# Antibody variants against a Spirochaeta aurantia protein

The target is the uncharacterized 12.7 kDa protein in the trpE 5' region of Spirochaeta aurantia: MATDASYAAFVVDQAGPRLRVRVGRMFGEYALYVDEKVVGFLCDNRTLLKPTDAGREFFENPEIGHPYPGAKDYWVADDVVEEAPRFQDLLRVTAAALPAPKPRKAKTKTPGAQP

The starting antibody Fv, numbered sequentially along each chain: VH: EVQLVQSGAEVKKPGESLKISCKGSGYDFAKFWVAWVRQMPGKGLEWMGMIYPKESETRYSPSFQGQVTISADKSITTAYLQWSSLKASDTAMYYCARLEVGDHFSMQYWGQGTLVTVSS VL: DIVMTQTPLSSPVTLGQPASISCRSSQSLVDFDGDNLLSWLQQRPGQPPRLLIYKASTRASGVPDRFSGSGAGTDFTLKISRVEAEDVGVYYCMQLLDIPFTFGGGTKVEIK

A model of the two together, with the target as the first chain:
Amino acid sequence: MATDASYAAFVVDQAGPRLRVRVGRMFGEYALYVDEKVVGFLCDNRTLLKPTDAGREFFENPEIGHPYPGAKDYWVADDVVEEAPRFQDLLRVTAAALPAPKPRKAKTKTPGAQP
Amino acid sequence: EVQLVQSGAEVKKPGESLKISCKGSGYDFAKFWVAWVRQMPGKGLEWMGMIYPKESETRYSPSFQGQVTISADKSITTAYLQWSSLKASDTAMYYCARLEVGDHFSMQYWGQGTLVTVSS
Amino acid sequence: DIVMTQTPLSSPVTLGQPASISCRSSQSLVDFDGDNLLSWLQQRPGQPPRLLIYKASTRASGVPDRFSGSGAGTDFTLKISRVEAEDVGVYYCMQLLDIPFTFGGGTKVEIK
């Protein structure tokens, strides 16, 4: 299953400049990140978002999709993606509803010796 | 109980074809990925690819794409790894493993391995 | 491809003493649920790989509690609190975040 680079660029463009959005790879698909949280997948030129209570109101009767066989259920958000302000609000509330990723081990400053 | 039972050891010559098997039992075979993993003599593990039998969907490591064929027969709950023309460098132990995605996301169940020896 | 770097290459250990194995990935292994898709496998001599730990820290069914996994993101550790004779073998980390799935180079644990 494949997603065109032009489609991924379109989705990132619709997310606008204010959210920290990027794409990465997971299970051979494009993973969509907001604030370093994975909020969904781009696969087969479709946008799939993780279901959350906060995101539910953006859908009347959400279609269920899967990024790969055996994956959990995701909401197909293709109609929402077409409306940039609505898509941006959906991304924001979805990311806010997800747990923050565990931070990388921070470098620890060694305290200076005290007299 | 979940089991993966592989076909027996093979001794082949370069240029010969080969199809080895991995029979799953004790679970709904069609609904779990079956992965193939190579271990060359004295070396580590390499993921070759996998199949989801329900949809016959395959994924290959780029290192093995076009080098082997992965397939499955749901009616006998068996996955296969196949070469059209073996090379001496194909000499290795080959394992199948069941990949579970979702909540457990792991390869918990492994076959016993099939030793393939390719020599002239 | 995600590169998995495993250290040490060899870990000779006195029976009953702890062992610690490190695995580092070239990128974060955190998935969409916040889980780290990192597994630890044990391969005893002449045997297939055996799952010890999945999702970085969850012990697989039937694995003794002397095995524990920790870490997140790109840095992971497998610990054996008290090494027993049956623990001799090669240990591999494996990432399941992205295709191709990749393994560390292995760590040989042996009794000295």

All structures and binding effects described here are predicted by computation, and none is measured in a laboratory.

## 1. VH E57V and VL D98W

What happens when valine and tryptophan replace these acidic residues?

Prediction: The mutant ranks far lower than the start, which remains the working design. VH Glu57 rests on target Pro69, while VL Asp98 hydrogen-bonds to the backbone of target Phe27 and Gly28. Tryptophan probably cannot reproduce those bonds, but the mutant has no reliable structure to inspect.

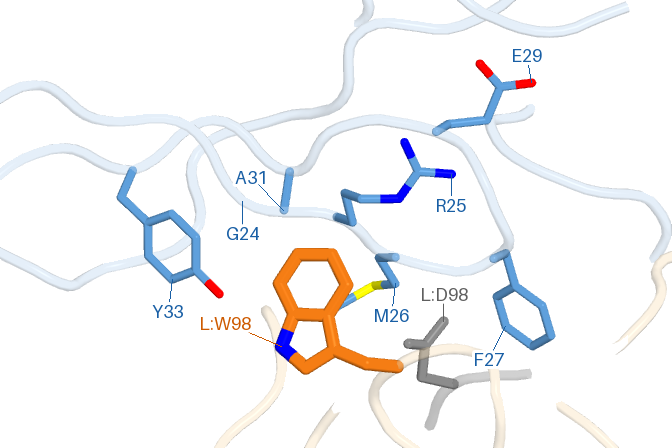
VL D98W, with the old side chain gray, the new one orange and target residues, including Arg25, Met26 and Phe27, blue. These views use one predicted model apiece and draw its polar contacts as dashes; the text follows the consensus of the predictions, so the two can differ.

## 2. VL F32M and D98V

How does the working design respond to methionine in CDR-L1 and valine in CDR-L3?

Prediction: Computed binding goes down sharply, and the complex cannot be modelled with confidence. VL Phe32 originally lies against target Val38, Phe41 and Tyr74. Losing its ring could matter, as could losing the hydrogen-bonding side chain of VL Asp98.

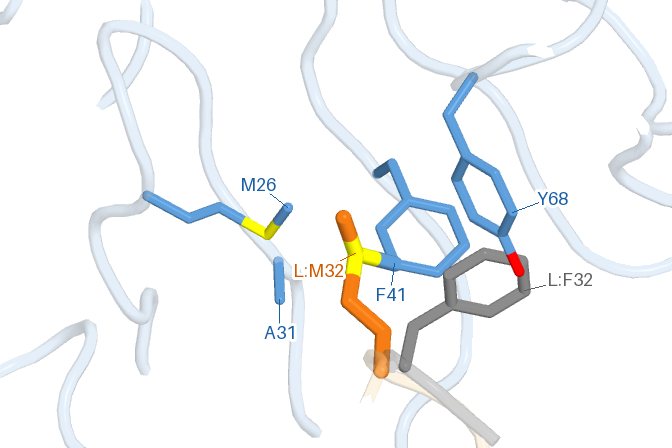
VL F32M near target Met26, Phe41 and Tyr68, with the old binder overlaid on the new pose.

## 3. VH R59Y and VL N36E

What follows from removing a positive charge in CDR-H2 and adding a negative one in CDR-L1?

Prediction: This mutant ranks far lower. VH Arg59 forms a salt bridge with target Glu29 and bonds to the target Phe27 backbone, whereas tyrosine only leans on Phe27. VL Glu36 gains a salt bridge to target Lys102, apparently too little to compensate, and the VL Phe32 backbone loses its bond to target Lys50.

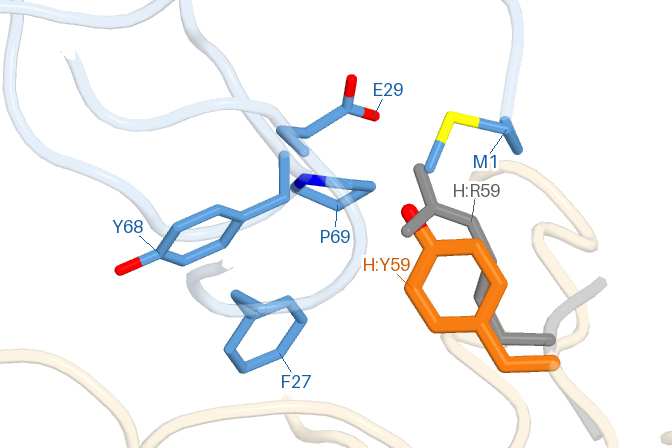
VH R59Y beside target Phe27, Glu29 and Pro69.

## 4. VH E57M and VL D31I

How do hydrophobic side chains fare at these acidic positions?

Prediction: Computed binding goes down steeply. In the working design, VH Glu57 touches target Pro69 and VL Asp31 touches target Met26. The mutant's placement is too uncertain for contacts to explain the drop.

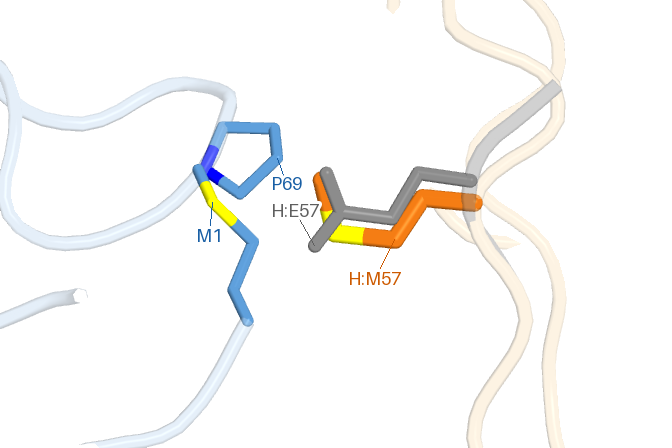
VH E57M near target Met1 and Pro69.

## 5. VH Y52F and VL G34N

What comes of removing a hydroxyl in CDR-H2 and adding an amide side chain in CDR-L1?

Prediction: The mutant ranks higher and becomes the working design. VH Phe52 covers target Pro69 and Gly70 just as tyrosine does. VL Asn34 reaches target Pro101, where glycine has no lasting contact, and this added surface may account for the gain.

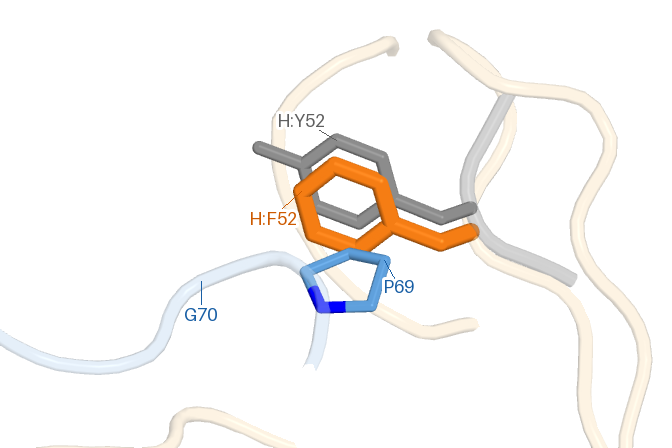
VH Y52F beside target Pro69 and Gly70.

## 6. VH E57Y and D103Q

Does neutralizing these acids in CDR-H2 and CDR-H3 change the ranking?

Prediction: It ranks far lower. VH Tyr57 keeps target Pro69 and adds Met1, but VH Gln103 loses aspartate's salt bridge to target Lys72. The antibody shifts, taking VH Arg59 off the target Phe27 backbone and close to target Arg25, where like charges may repel.

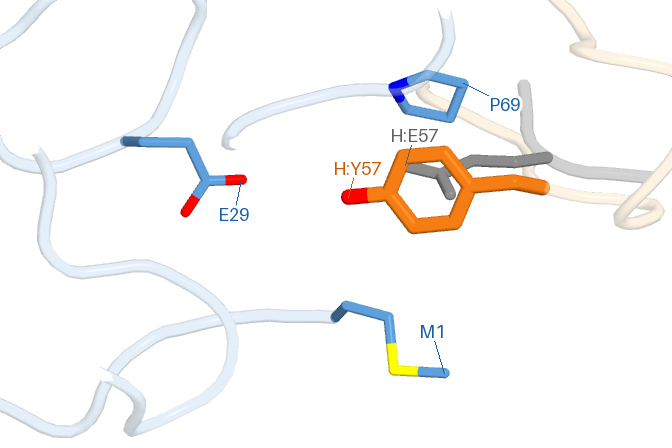
VH E57Y near target Met1, Glu29 and Pro69.

## 7. VL L97F and I99L

What is the effect of reshaping two hydrophobic side chains in CDR-L3?

Prediction: Computed binding goes up, and both replacements join the working design. Like leucine, VL Phe97 contacts target Met26 and pairs backbones with Phe27. VL Leu99 stays against target Phe27 and Gly28, and its backbone adds a bond to Arg25. As the antibody shifts, VL Asp98 gains a salt bridge to that arginine, suggesting a better-seated loop.

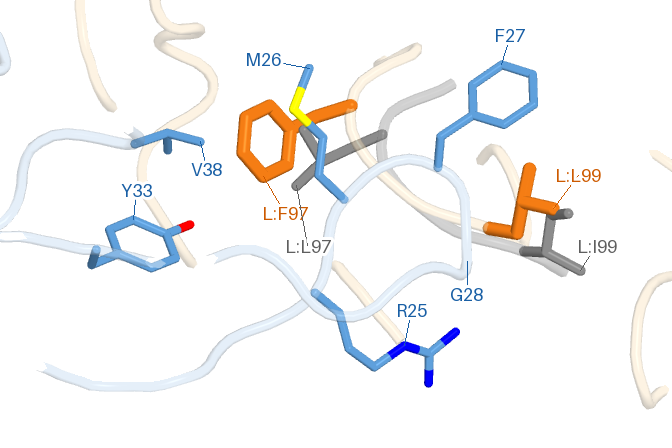
VL L97F and I99L beside target Arg25, Met26, Phe27 and Gly28.

## 8. VL T58N and L99I

What if asparagine enters CDR-L2 while VL position 99 returns to isoleucine?

Prediction: The ranking is about the same, so neither replacement is kept. VL position 58 has no stable target contact either way. VL Ile99 still meets target Phe27 and Gly28 but lacks the bond to Arg25, and VH Asp103 loses its salt bridge. This hints that VL Phe97 matters more than Leu99 in mutant 7.

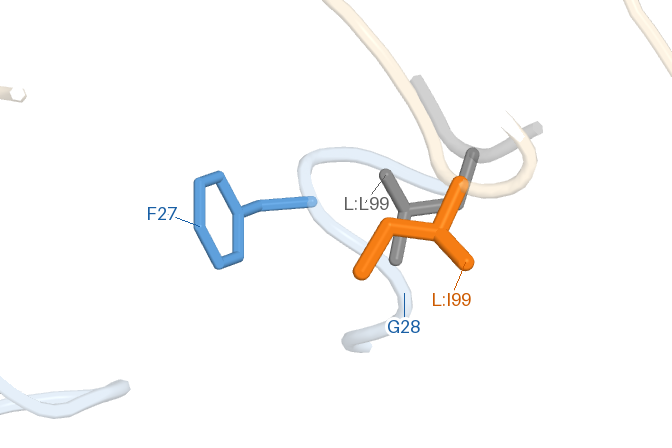
VL L99I beside target Phe27 and Gly28.

## 9. VH E57W and F105I

How does adding an aromatic side chain to CDR-H2 and removing one from CDR-H3 play out?

Prediction: Computed binding goes far down, with no dependable docking. In the working design, VH Glu57 meets target Pro69 and VH Phe105 helps surround target Phe27. Tryptophan may crowd its site, or isoleucine may leave a gap.

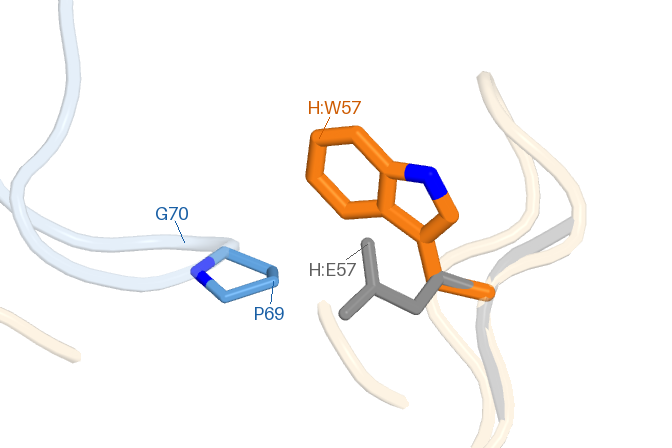
VH E57W near target Pro69 and Gly70, with the old binder overlaid on the new pose.

## 10. VL F32E and T58N

What happens when glutamate replaces the CDR-L1 phenylalanine, alongside asparagine in CDR-L2?

Prediction: This mutant ranks higher and is the new working design. VL Glu32 gives up the ring's contacts with target Met26 and Phe41, keeps Val38, Lys50 and Tyr74, and adds a hydrogen bond to Tyr74. VL Asn34 also bonds to the target Ala100 backbone. An acid plausibly suits the neighboring lysine and tyrosine, and it is the likelier contributor because VL Asn58 makes no lasting contact.

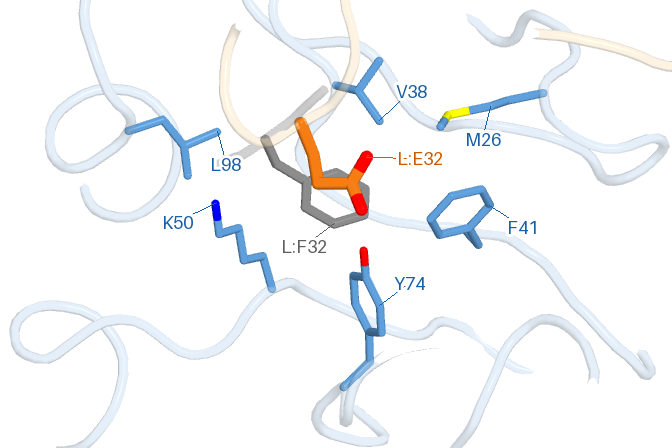
VL F32E among target Val38, Phe41, Lys50 and Tyr74.

## 11. VH E55F and VL F97M

Where does a mutant rank that gains phenylalanine in CDR-H2 and trades it for methionine in CDR-L3?

Prediction: It ranks far lower, and its binding position is unresolved. VH Glu55 only grazes target Pro69, while VL Phe97 sits against target Met26. Either an exposed hydrophobic ring or looser packing on Met26 could be responsible.

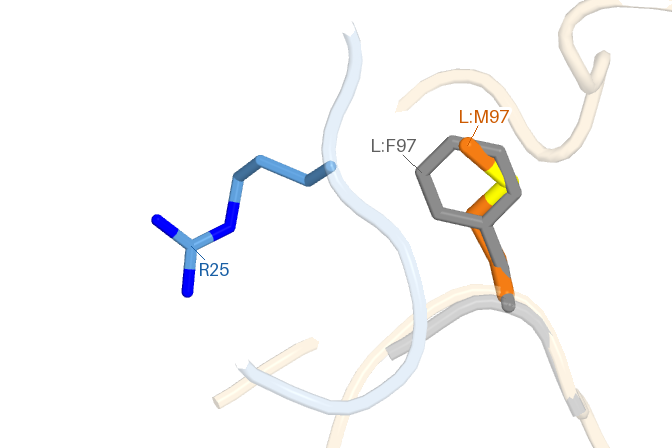
VL F97M near target Arg25, with the old binder overlaid on the new pose.

## 12. VH K31E and F52Y

What does a charge reversal in CDR-H1 do when paired with tyrosine's return to CDR-H2?

Prediction: Computed binding is essentially unchanged, and the working design stands. Neither residue at VH position 31 engages the target steadily, and either ring at VH position 52 covers target Pro69 and Gly70. The hydroxyl seems unimportant, which points toward VL Asn34 as the useful change in mutant 5.

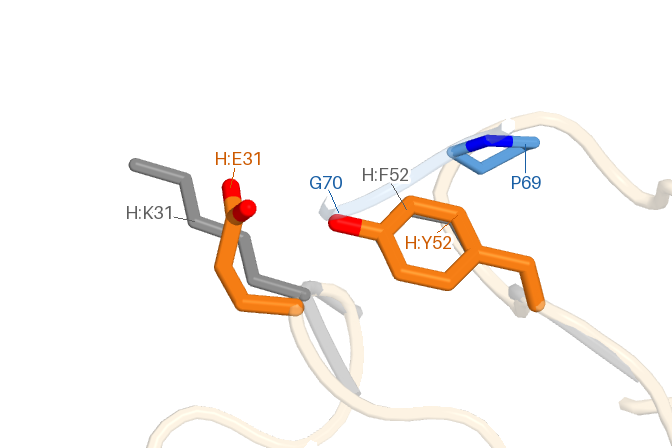
VH F52Y and K31E, shown with target Pro69 and Gly70.

## 13. VL D31L and D98W

How do leucine and tryptophan compare with these aspartates?

Prediction: Computed binding goes down heavily, and no trustworthy complex emerges. Both VL aspartates lie against target Met26, and VL Asp98 also bonds to the adjoining target backbone. That stretch may need small polar partners despite its hydrophobic side chains.

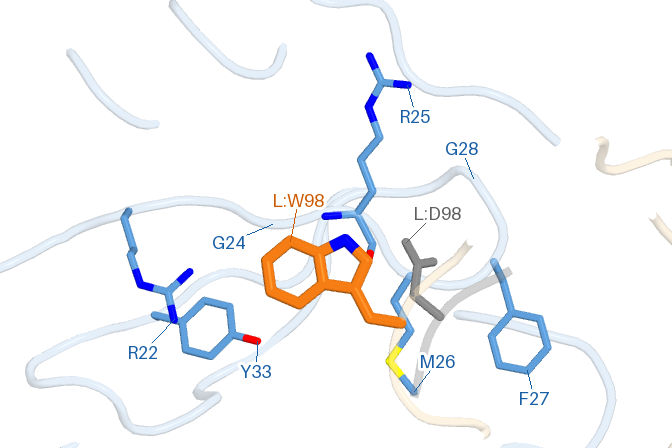
VL D98W near target Arg25, Met26, Phe27 and Gly28.

## 14. VH E55F and VL F97N

What if phenylalanine in CDR-H2 is paired with a small polar residue in CDR-L3?

Prediction: The pair ranks far lower. VH Phe55 makes fuller contact with target Pro69, while VL Asn97 keeps the backbone bond to target Phe27 but leaves Met26. Also lost are the VH Arg59 salt bridge and the VL Glu32 bond to target Tyr74. These losses probably outweigh the added packing.

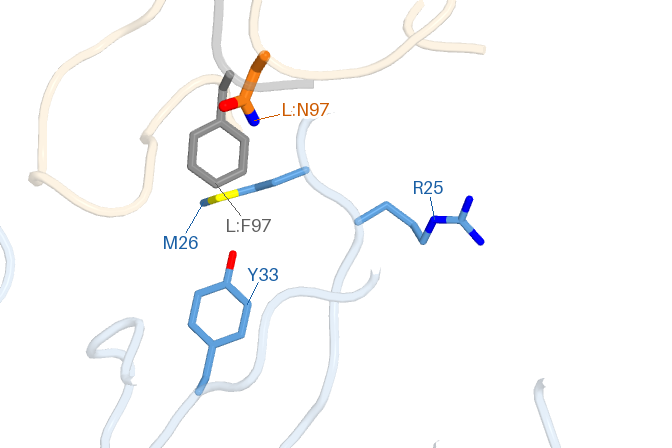
VL F97N near target Arg25, Met26 and Tyr33.

## 15. VL E32W and F97M

What results from tryptophan in CDR-L1 together with methionine in CDR-L3?

Prediction: Computed binding goes down by a wide margin. VL Met97 preserves phenylalanine's contacts. VL Trp32 reaches target Met26, Phe41 and Tyr68 but forfeits the bond to Tyr74. The antibody moves, perhaps to accommodate the bulky ring, and VH Arg59 parts from target Glu29.

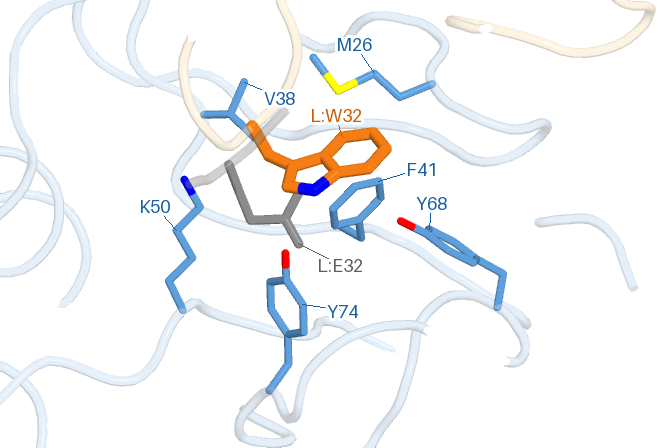
VL E32W among target Met26, Val38, Phe41 and Tyr74.

## 16. VL E32V and N34I

How does CDR-L1 respond to branched hydrophobic replacements?

Prediction: The mutant ranks far lower. VL Val32 leaves target Lys50 and Tyr74 for Glu36, Lys37 and Pro101. VL Ile34 loses asparagine's hold on target Pro99, Ala100 and Pro101, and VL Asp33 loses its salt bridge to target Lys72. Neither new side chain can hydrogen-bond, which may contribute to the loop's displacement.

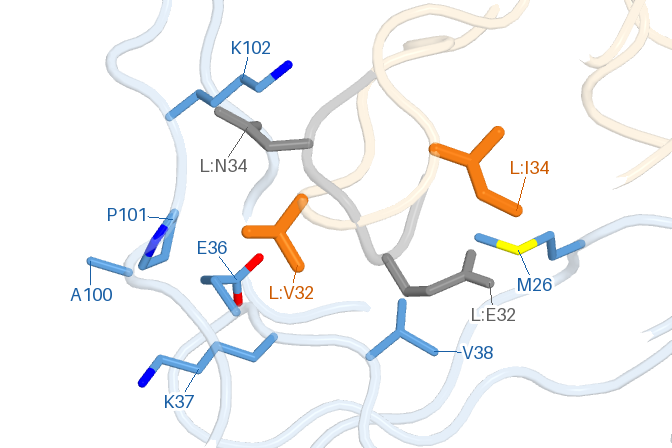
VL E32V and N34I near target Glu36, Lys37 and Pro101, with the old binder overlaid on the new pose.

## 17. VL E32W and D98V

What happens when acids in CDR-L1 and CDR-L3 become tryptophan and valine?

Prediction: Computed binding goes down sharply, leaving the mutant's contacts uncertain. The replacements remove the carboxylates that bond to target Tyr74 and to the backbone of target Phe27 and Gly28. Either loss could contribute.

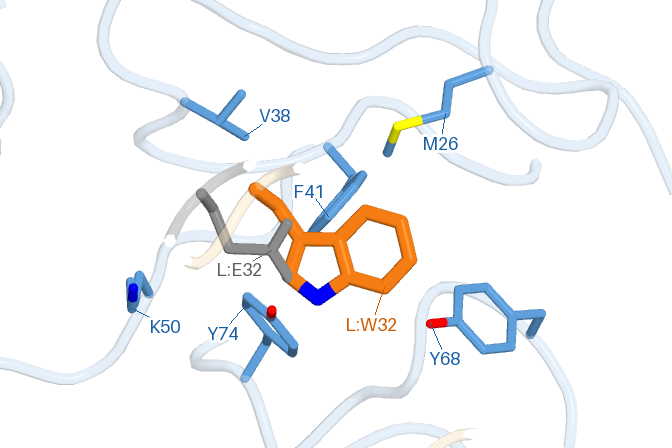
VL E32W near target Val38, Lys50 and Tyr74.

## 18. VH V101N and VL L99W

How does a polar residue in CDR-H3 combine with a larger one in CDR-L3?

Prediction: The combination ranks far lower and has no convincing bound arrangement. VH Val101 normally touches target Phe27, Tyr68 and Gly70, and VL Leu99 touches target Phe27 and Gly28. Added polarity or bulk may spoil the enclosure around Phe27.

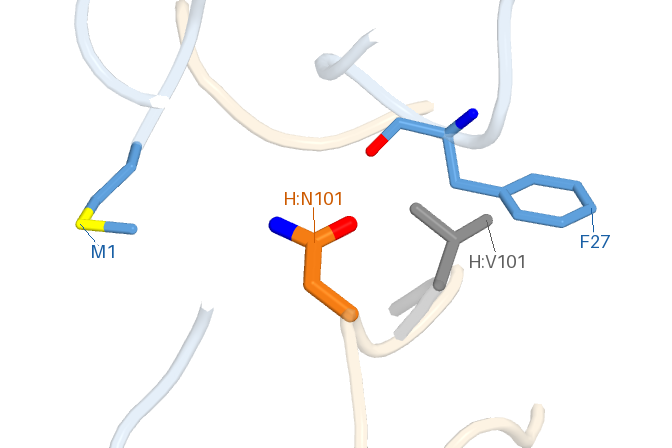
VH V101N near target Met1 and Phe27, with the old binder overlaid on the new pose.

## 19. VH E57V and L99V

What does valine do at these CDR-H2 and CDR-H3 positions?

Prediction: Computed binding holds about level, and neither replacement is kept. VH Val57 maintains the contact with target Pro69, while the shorter VH Val99 no longer reaches target Phe27. Tolerance of E57V here suggests that VL D98W drives the drop in mutant 1.

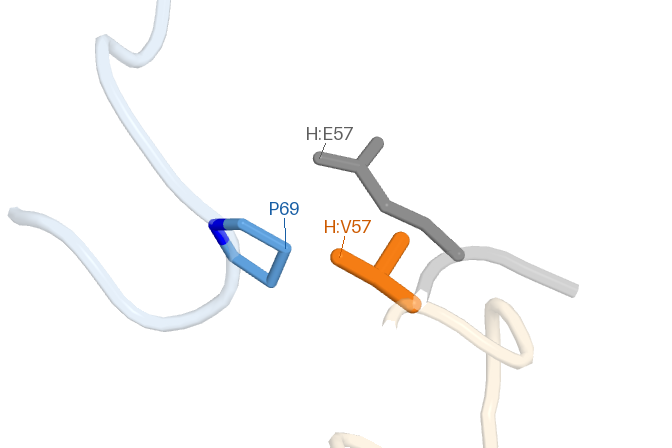
VH E57V beside target Pro69.

## The final design and what the target wants

Mutant 10 is the overall best and ranks far higher than the start. It carries VH Y52F and VL F32E, G34N, T58N, L97F and I99L, and its interface is predicted with confidence.

Final sequence: VH: EVQLVQSGAEVKKPGESLKISCKGSGYDFAKFWVAWVRQMPGKGLEWMGMIFPKESETRYSPSFQGQVTISADKSITTAYLQWSSLKASDTAMYYCARLEVGDHFSMQYWGQGTLVTVSS VL: DIVMTQTPLSSPVTLGQPASISCRSSQSLVDEDNDNLLSWLQQRPGQPPRLLIYKASNRASGVPDRFSGSGAGTDFTLKISRVEAEDVGVYYCMQLFDLPFTFGGGTKVEIK

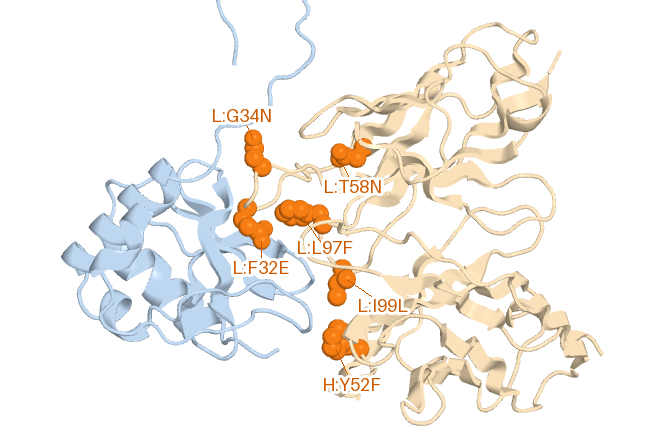
The whole final complex, with the target pale blue, the binder pale orange and side chains that differ from the start as orange spheres.

The predictions favor a hydrophobic enclosure for target Phe27, built from VH Trp33, Met50, Val101 and Phe105 with VL Leu99 and Phe101, plus VL Phe97 against target Met26. Polar groups secure the same stretch: VL Asp98 and VH Arg59 bond to its backbone, and the arginine pairs with target Glu29. Target Pro69 and Gly70 accept either phenylalanine or tyrosine at VH position 52.

In CDR-L1, the favored side chains are acidic or polar. VL Glu32 bonds to target Tyr74, VL Asp33 pairs with target Lys50 and Lys72, and VL Asn34 lies along target Pro99 to Pro101.

The predictions argue against hydrophobic replacements at VL positions 31 and 98, tryptophan or valine at VL position 32, and giving up VL Phe97 or VH Arg59. Each caution rests on paired replacements, so individual blame remains an inference. Across these mutants, extra hydrophobic contact does not raise computed binding when it comes at the cost of established hydrogen bonds and salt bridges.